# Shaping a nanobody against a restriction endonuclease

A loop phenylalanine, grouped with two leucines and a tyrosine, formed a hydrophobic patch on the target, a restriction endonuclease from Nitrososphaerota. The starting nanobody met this patch with a phenylalanine of its own, while its other contacts reached more polar surroundings.

Target sequence: MKADGRRVFFNPNKIVTTCMRAGASRDATKRILKKIRGHIYHGVNTKDIYKLVLSALREEKEGLSLKQRYQLKDSIMKLSTAGYVFENYVGEILKHSGFTIKEIRGKVKGRCIIHEIDLIARSKNSLILVECKFHSKSGVYTGLKESLYTHARFLDTKSYFDAEYLVCNTKISDHAKKYAKCEGQQILSWGYPPNNSLQNVIEKNHLYPITILNISSKEMGIFLHCGIMLAKTLLDYSEYELSKKTGINVTRIRNFQKLSRQVIF

Starting nanobody: QVQLVESGGGLVQPGGSLRLSCAASGFDISVVNMIWVRQAPGKGPEWIAYIGAIFNNYRDDSTKGRFTISRDNAKNTLYLQMTSLKPEDTALYYCARAGRRGGKFEYRGPGTQVTVSS

Structure prediction before any mutation:
Amino acid sequence: MKADGRRVFFNPNKIVTTCMRAGASRDATKRILKKIRGHIYHGVNTKDIYKLVLSALREEKEGLSLKQRYQLKDSIMKLSTAGYVFENYVGEILKHSGFTIKEIRGKVKGRCIIHEIDLIARSKNSLILVECKFHSKSGVYTGLKESLYTHARFLDTKSYFDAEYLVCNTKISDHAKKYAKCEGQQILSWGYPPNNSLQNVIEKNHLYPITILNISSKEMGIFLHCGIMLAKTLLDYSEYELSKKTGINVTRIRNFQKLSRQVIF
Amino acid sequence: QVQLVESGGGLVQPGGSLRLSCAASGFDISVVNMIWVRQAPGKGPEWIAYIGAIFNNYRDDSTKGRFTISRDNAKNTLYLQMTSLKPEDTALYYCARAGRRGGKFEYRGPGTQVTVSS
């Protein structure tokens, strides 16, 4: 097994959905499927299909932007290599969803113990416990264990929180969904809830992480240290302001801002 | 303080429609899962409709599509649109935050009576 360790038969529906979410037209998507179909063989692994799709996307109009947006899942997984935590990125996403972020990794005294909460969010007069579960490897599910853990923490801190959220960069199991529904736990995962998943919220609002850009690990770390989590945030600064803020030369900054505009359009 | 107040119940003929409302205060209805529950005389509580929070914005009901749960986040209000009403739908209807402590709904309203007379 290669890349993610799974054997895969060709699944055009998944590819179609991802291409269209990245911004490819229906006609472009049909062309992409046609191009990769000639290279598909029985037992091809998901990494090889992924590379074929990326190559085909690059050949389309605005192909660099399509390729970059198609790579969203991987760009989120790259957050770990920058030494930054997924919860900071989730904090930015929640802000665009109408929340304010009161604290990241805040300590809350529960009934039994002191808890470190990944994010403390506020919506109007409600405080929300947000647990962020990050996996840096493909093919991992967030399951019932994580849902139970989140709920146990919430129960111990109910005097402080009105709601509990579980946010993860992976798919979520059916058992976790059932448990969360029963106990009133909200889930935001890669493909769930339908149409309002983490992936959907990011793509709809252009909240691509800074890691979607072609930047070095060192530069990625500098941006994240400066509190710049989103590609679009680079566009809030002049090239000179951003160069001064980061210590990265102006020519390089100009290129990153250009790449950011391409990903957003 | 958390408060839920239902309204919109009453007497209705079989086949008729009603819209129940649940006004919420003390918390943001958009960030919690909400449910409608009914309780007929001599029976236990019955889950009839469920709506997820802002990100889990899916719906489910036990009435095969006759009842539709919805909410207005700006008004902080939950709704139940009831159609094709039957005499067996006669019950006290109340809203609650999903999730239970000690086997009881921690936050529920006093309910509104729906009576379907044949």

Nothing was measured in a laboratory; every structure and outcome came from computer prediction. Residues are numbered sequentially along each chain, without an antibody numbering scheme.

## N33→D, A53→G and K104→E

The first candidate combined N33→D in CDR1, A53→G in CDR2 and K104→E in CDR3, and computed binding went up. Binder N33 had hydrogen-bonded to target Q186, whereas the aspartate rested against target G184. Without its methyl group, position 53 only grazed target Q186, and position 104 had no lasting partner before or after. Binder N56 also left target P193. These contacts offered no clear reason for the gain. With all three replacements, this became the working design.

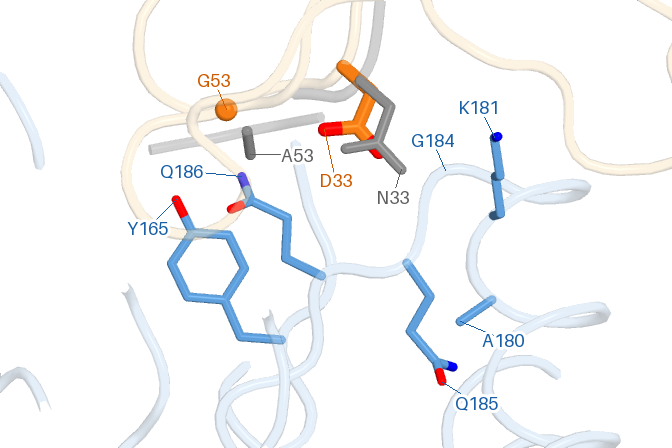
N33→D and A53→G near target G184 and Q186, with old side chains in gray, new ones in orange and target residues in blue. Dashes in these pictures mark polar contacts in a single prediction; the description keeps to bonds found in a majority of the models.

## A98→L

With A98→L in CDR3, computed binding stayed about level. The alanine had just reached target E183 and G184, and the longer leucine settled against both. A charged residue and a glycine offer little hydrophobic surface, which may explain why closer contact brought no benefit. The working design kept alanine.

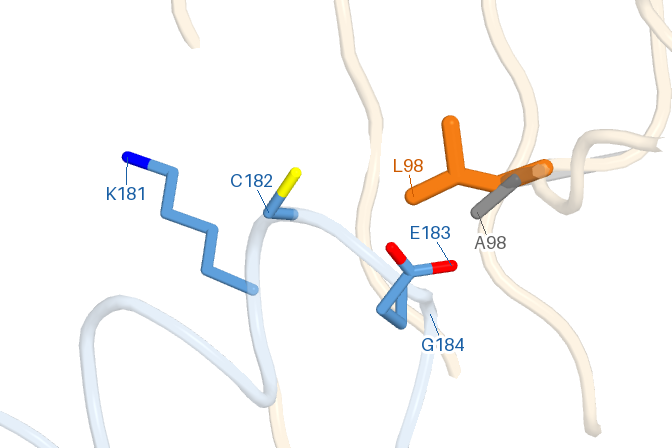
A98→L beside target E183 and G184.

## V31→I, V32→I, G53→S and G99→R

Computed binding went down when V31→I and V32→I in CDR1 were joined by G53→S in CDR2 and G99→R in CDR3. Binder I31 kept the valine's contacts with target F99, I128 and Y165 and added A163, while position 32 remained peripheral. The serine hydrogen-bonded to target Q186, and the arginine lay against target F154, E183 and G184, but binder R97 lost its salt bridge to target D162. Every replacement added bulk, so crowding was a possible cause. None was kept.

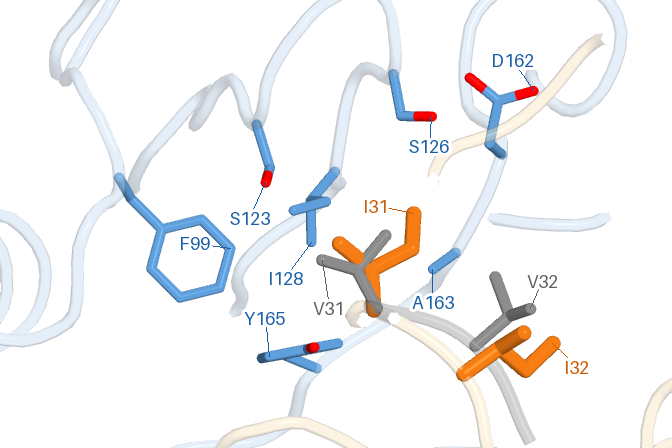
V31→I and V32→I with target F99, I128, A163 and Y165.

## V31→F, G99→K and R101→K

The next candidate carried V31→F, G99→K and R101→K, and computed binding went down sharply. In the working design, V31 nestled against target F99 and I128, G99 skimmed target C182 to G184, and R101 in CDR3 sat near the like charge of target K158. The candidate could not be placed reliably on the target, so its contacts were unknown. Larger residues at 31 and 99 may have fitted poorly, and lysine left position 101 positive. All three were dropped.

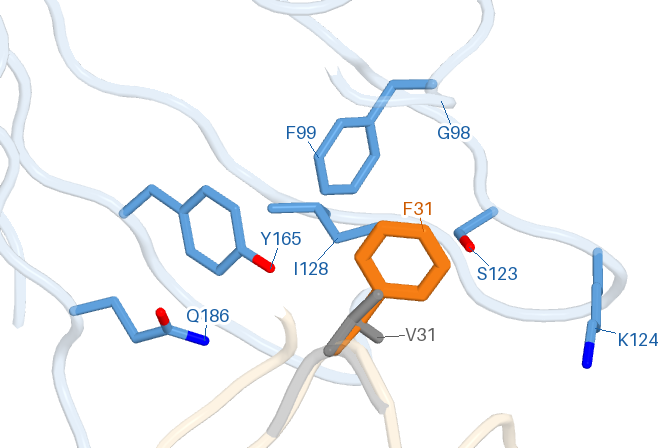
V31→F laid onto the working design's pose, near target F99, I128 and Y165.

## V31→Y, D33→L and R97→H

Together, V31→Y, D33→L and R97→H sent computed binding far down. They put a ring in the valine's place, made the residue beside target G184 hydrophobic, and removed the CDR3 arginine that held target D162 by both side chain and backbone. Histidine, shorter and mostly neutral, would be unlikely to do the same. No dependable complex emerged to distinguish these explanations, and the working design stood.

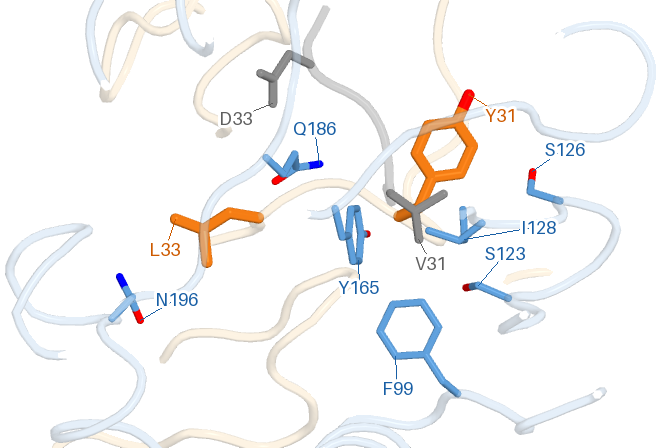
V31→Y and D33→L with target F99, I128, Y165 and Q186.

## F55→L, R100→S, R101→Y and G102→Y

Combining F55→L in CDR2 with R100→S, R101→Y and G102→Y in CDR3 drove computed binding steeply down. Binder F55 had occupied the patch formed by target L94, S97, F99, Y165 and L188, whereas the three CDR3 residues made little direct contact. Leucine might cover that patch less fully, but the candidate's placement was uncertain, and the altered CDR3 could also have been responsible. The set was discarded.

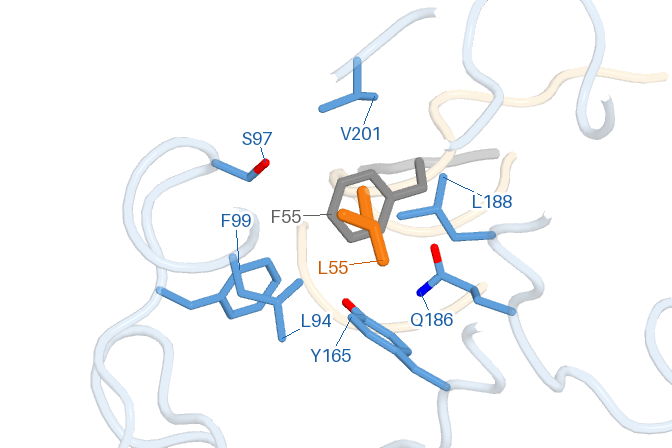
F55→L among target L94, F99, Y165 and L188.

## D28→Y, N56→F and R97→N

Computed binding went down a long way with D28→Y, N56→F and R97→N, one replacement in each CDR. All three original residues made polar contacts: binder D28 with target S123 and S126, N56 with target Q186, and R97 with target D162. Two aromatic rings and a short neutral amide may have suited these partners poorly, although no trustworthy structure showed what they did. None was carried forward.

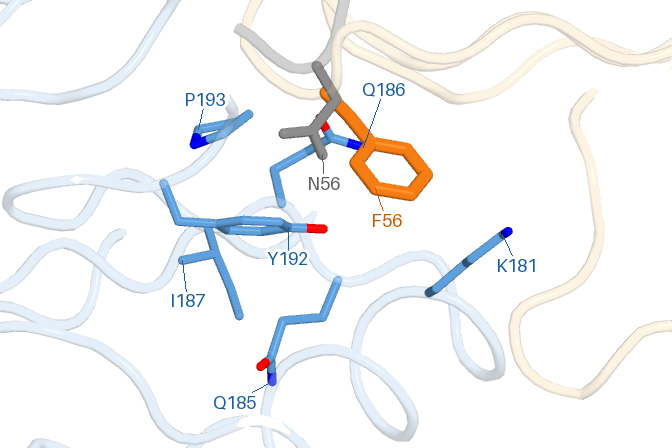
N56→F near target Q186, I187 and P193.

## G26→D, S30→L, R100→I and E106→R

When CDR1 received G26→D and S30→L and CDR3 received R100→I and E106→R, computed binding went up. The new aspartate only brushed target N125, the leucine had no stable partner, and the isoleucine lightly touched target C182 and E183. Two salt bridges disappeared, from binder E106 to target K158 and from binder R97 to target D162. Removing binder R100 from near target K158 may have eased repulsion, but the contacts left the gain largely unexplained. All four replacements entered the working design.

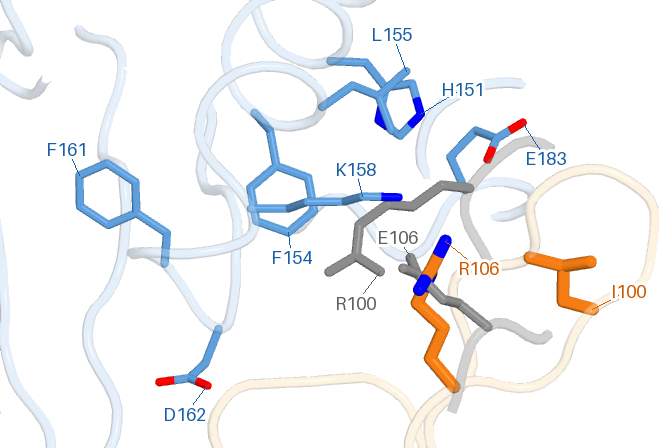
R100→I and E106→R with target L155, K158, D162 and E183.

## D28→Y

On its own, D28→Y took computed binding down sharply. The tyrosine still lay against target K124 and kept the backbone hydrogen bond to target S126, but it merely touched target S123, where the aspartate had formed a hydrogen bond. Nearby, binder V31 left target F99 and met S126. A carboxylate probably suited this serine- and lysine-bearing edge better than a bulky ring did, and new contacts elsewhere did not compensate. Aspartate stayed.

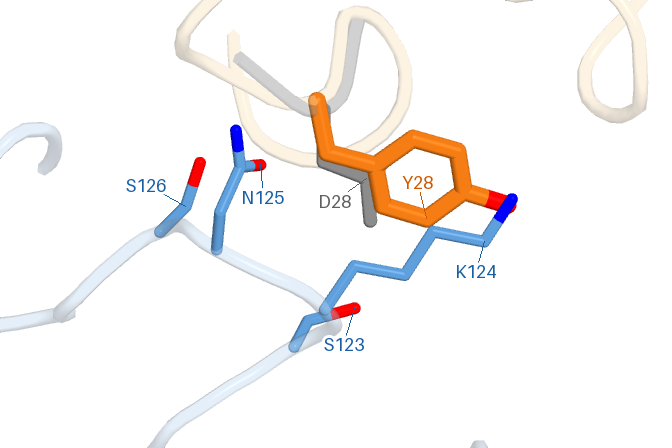
D28→Y beside target S123, K124, N125 and S126.

## Y50→M

Computed binding went up with the single replacement Y50→M in CDR2. Both side chains rested against target K181, but flexible methionine may have fitted the hydrocarbon stem of the lysine more comfortably. The benefit could also have been indirect, since binder F27 now met target D162 and binder E104 formed a salt bridge with target K158. Methionine joined the working design.

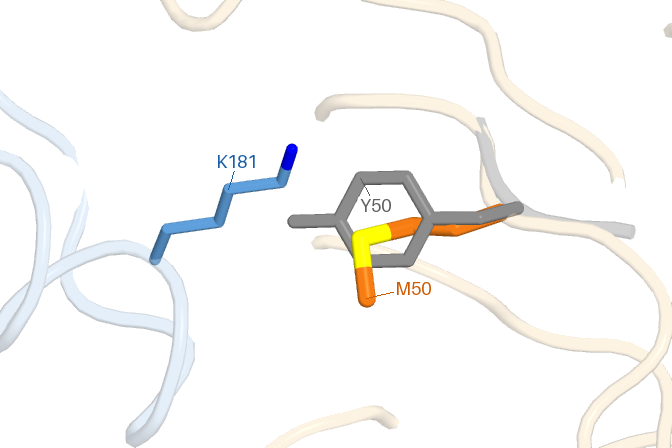
Y50→M next to target K181.

## D26→T, F27→N, G99→Y and R106→W

For the candidate bearing D26→T, F27→N, G99→Y and R106→W, computed binding went far down. The threonine gained a backbone hydrogen bond to target N125, but the asparagine largely gave up the phenylalanine's contact with target D162. In CDR3, the tyrosine leaned on target E183, and the tryptophan lost the hydrogen bond that arginine by then made to the backbone of target K158. Binder M50 also parted from target K181. Any of these changes could have contributed, and the candidate was set aside.

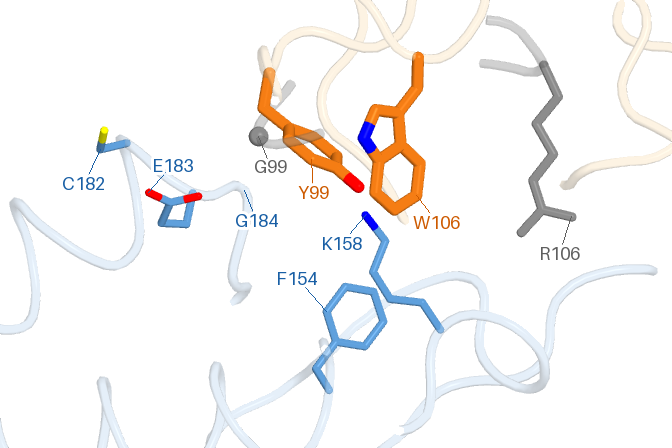
G99→Y and R106→W with target F154, K158 and E183.

## F27→V, D28→E, V32→L and N56→D

The combination of F27→V, D28→E, V32→L and N56→D left computed binding essentially unchanged. The valine still touched target D162, and the leucine met that residue in place of target A163. Glutamate preserved the hydrogen bonds to target S123 and S126 and added a salt bridge to K124, consistent with an acid suiting position 28. However, binder positions 56 and 73 lost their backbone hydrogen bonds to target Q186 and K124, respectively. Gains and losses may have cancelled, and the working design was retained.

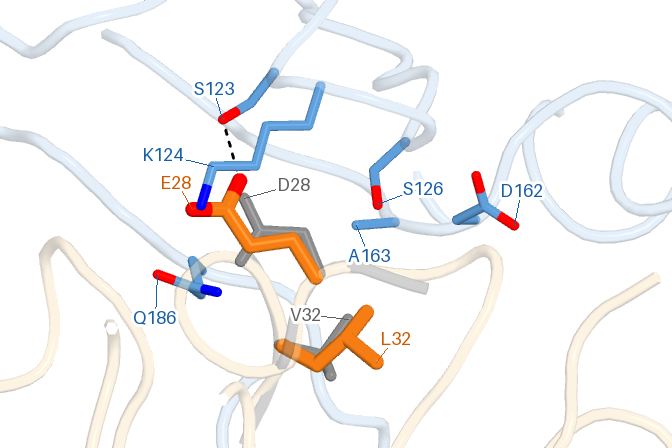
D28→E and V32→L with target S123, K124, D162 and A163.

## G99→R

With G99→R alone, computed binding went down steeply. Glycine had sat lightly beside target C182, E183 and G184. Arginine lay against target E183 without forming a salt bridge, and binder M50 lost contact with target K181. An opposite charge nearby was thus not enough. The loop probably needed glycine's small size or backbone freedom, which would also fit the losses in earlier candidates that replaced it. Glycine remained.

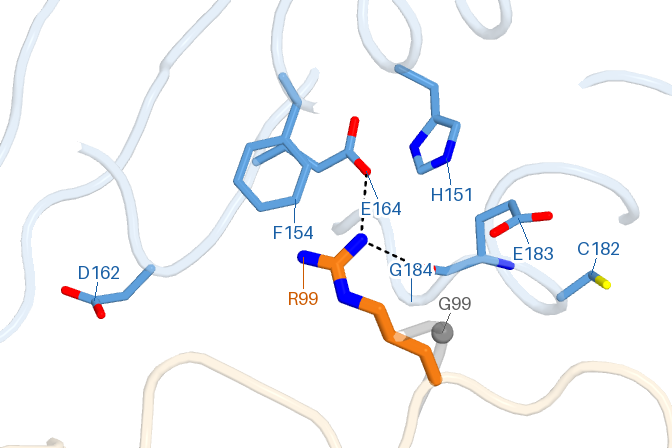
G99→R near target C182, E183 and G184.

## F55→Y, N57→L and G99→Y

Computed binding went far down under F55→Y, N57→L and G99→Y. Binder Y55 stayed in the hydrophobic patch and hydrogen-bonded to target S97, though its backbone bond to target N196 was gone. The leucine touched target N196 but lacked the asparagine's hydrogen bond to the backbone of target P194. Binder Y99 made only glancing contacts, while M50 again left target K181 and E104 lost its salt bridge to target K158. Losing the glycine was a plausible cause, though not isolated here. Nothing was adopted.

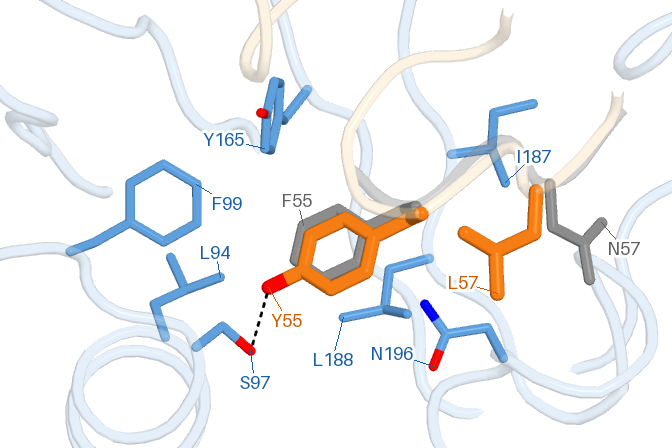
F55→Y and N57→L with target S97, F99, Y165 and N196.

## D26→Q, F27→H and V31→H

Three CDR1 replacements, D26→Q, F27→H and V31→H, brought computed binding down by a wide margin. Position 26 stayed peripheral, and position 27 traded contact with target D162 for a hydrogen bond to the backbone of target N125. Binder H31 hydrogen-bonded to target S123 and Y165, but binder D28 lost its own bond to that serine. Binder V32 and I54 also left target A163 and F99, respectively. The histidine at 31 may have made its contacts at its neighbors' expense. The working design was unchanged.

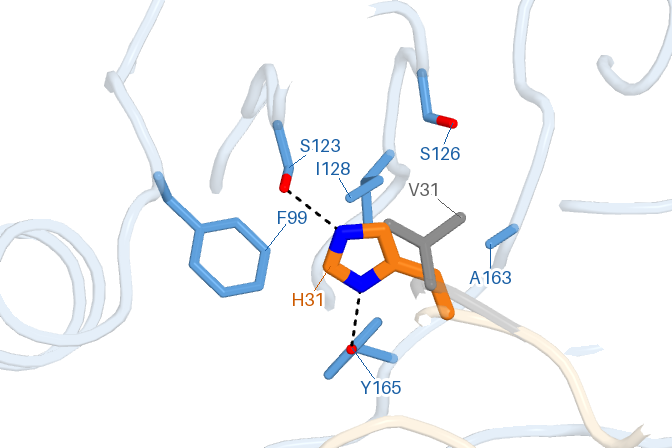
V31→H among target F99, S123, I128 and Y165.

## The resulting nanobody

The best design was the one completed by Y50→M, which also carried G26→D, S30→L, N33→D, A53→G, R100→I, K104→E and E106→R. Its computed binding had gone far up from the start, and its interface was predicted with moderate confidence.

Final sequence: QVQLVESGGGLVQPGGSLRLSCAASDFDILVVDMIWVRQAPGKGPEWIAMIGGIFNNYRDDSTKGRFTISRDNAKNTLYLQMTSLKPEDTALYYCARAGIRGGEFRYRGPGTQVTVSS

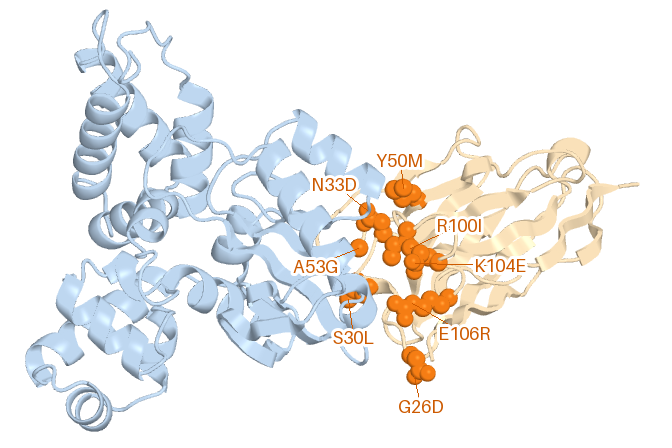
The final complex, with the target in pale blue, the binder in pale orange and side chains that differ from the start as orange spheres.

## What the target asked of a binder

In CDR2, the predictions favored a design with phenylalanine at 55 against target L94, F99, Y165 and L188, flanked by hydrophobic I54 and the hydrogen-bonding N56 and N57. Methionine at 50, against target K181, was the only replacement shown to raise computed binding by itself.

In CDR1, they favored an acid at 28 beside target S123 and K124, and apparently a compact valine at 31 against target I128. Binder D33 hydrogen-bonded to target Q186 in the final model. In CDR3, the favored design kept glycine at 99, with R97 and Y107 hydrogen-bonding to target D162 and the charged E104 and R106 engaging target K158.

The predictions argued most directly against tyrosine at binder position 28 and arginine at 99. Other large residues at 99, anything larger than valine at 31, and replacements of F55 or R97 also accompanied losses, though only in combinations. Overall, the predictions favored preserving these contacts over adding bulk to make new ones.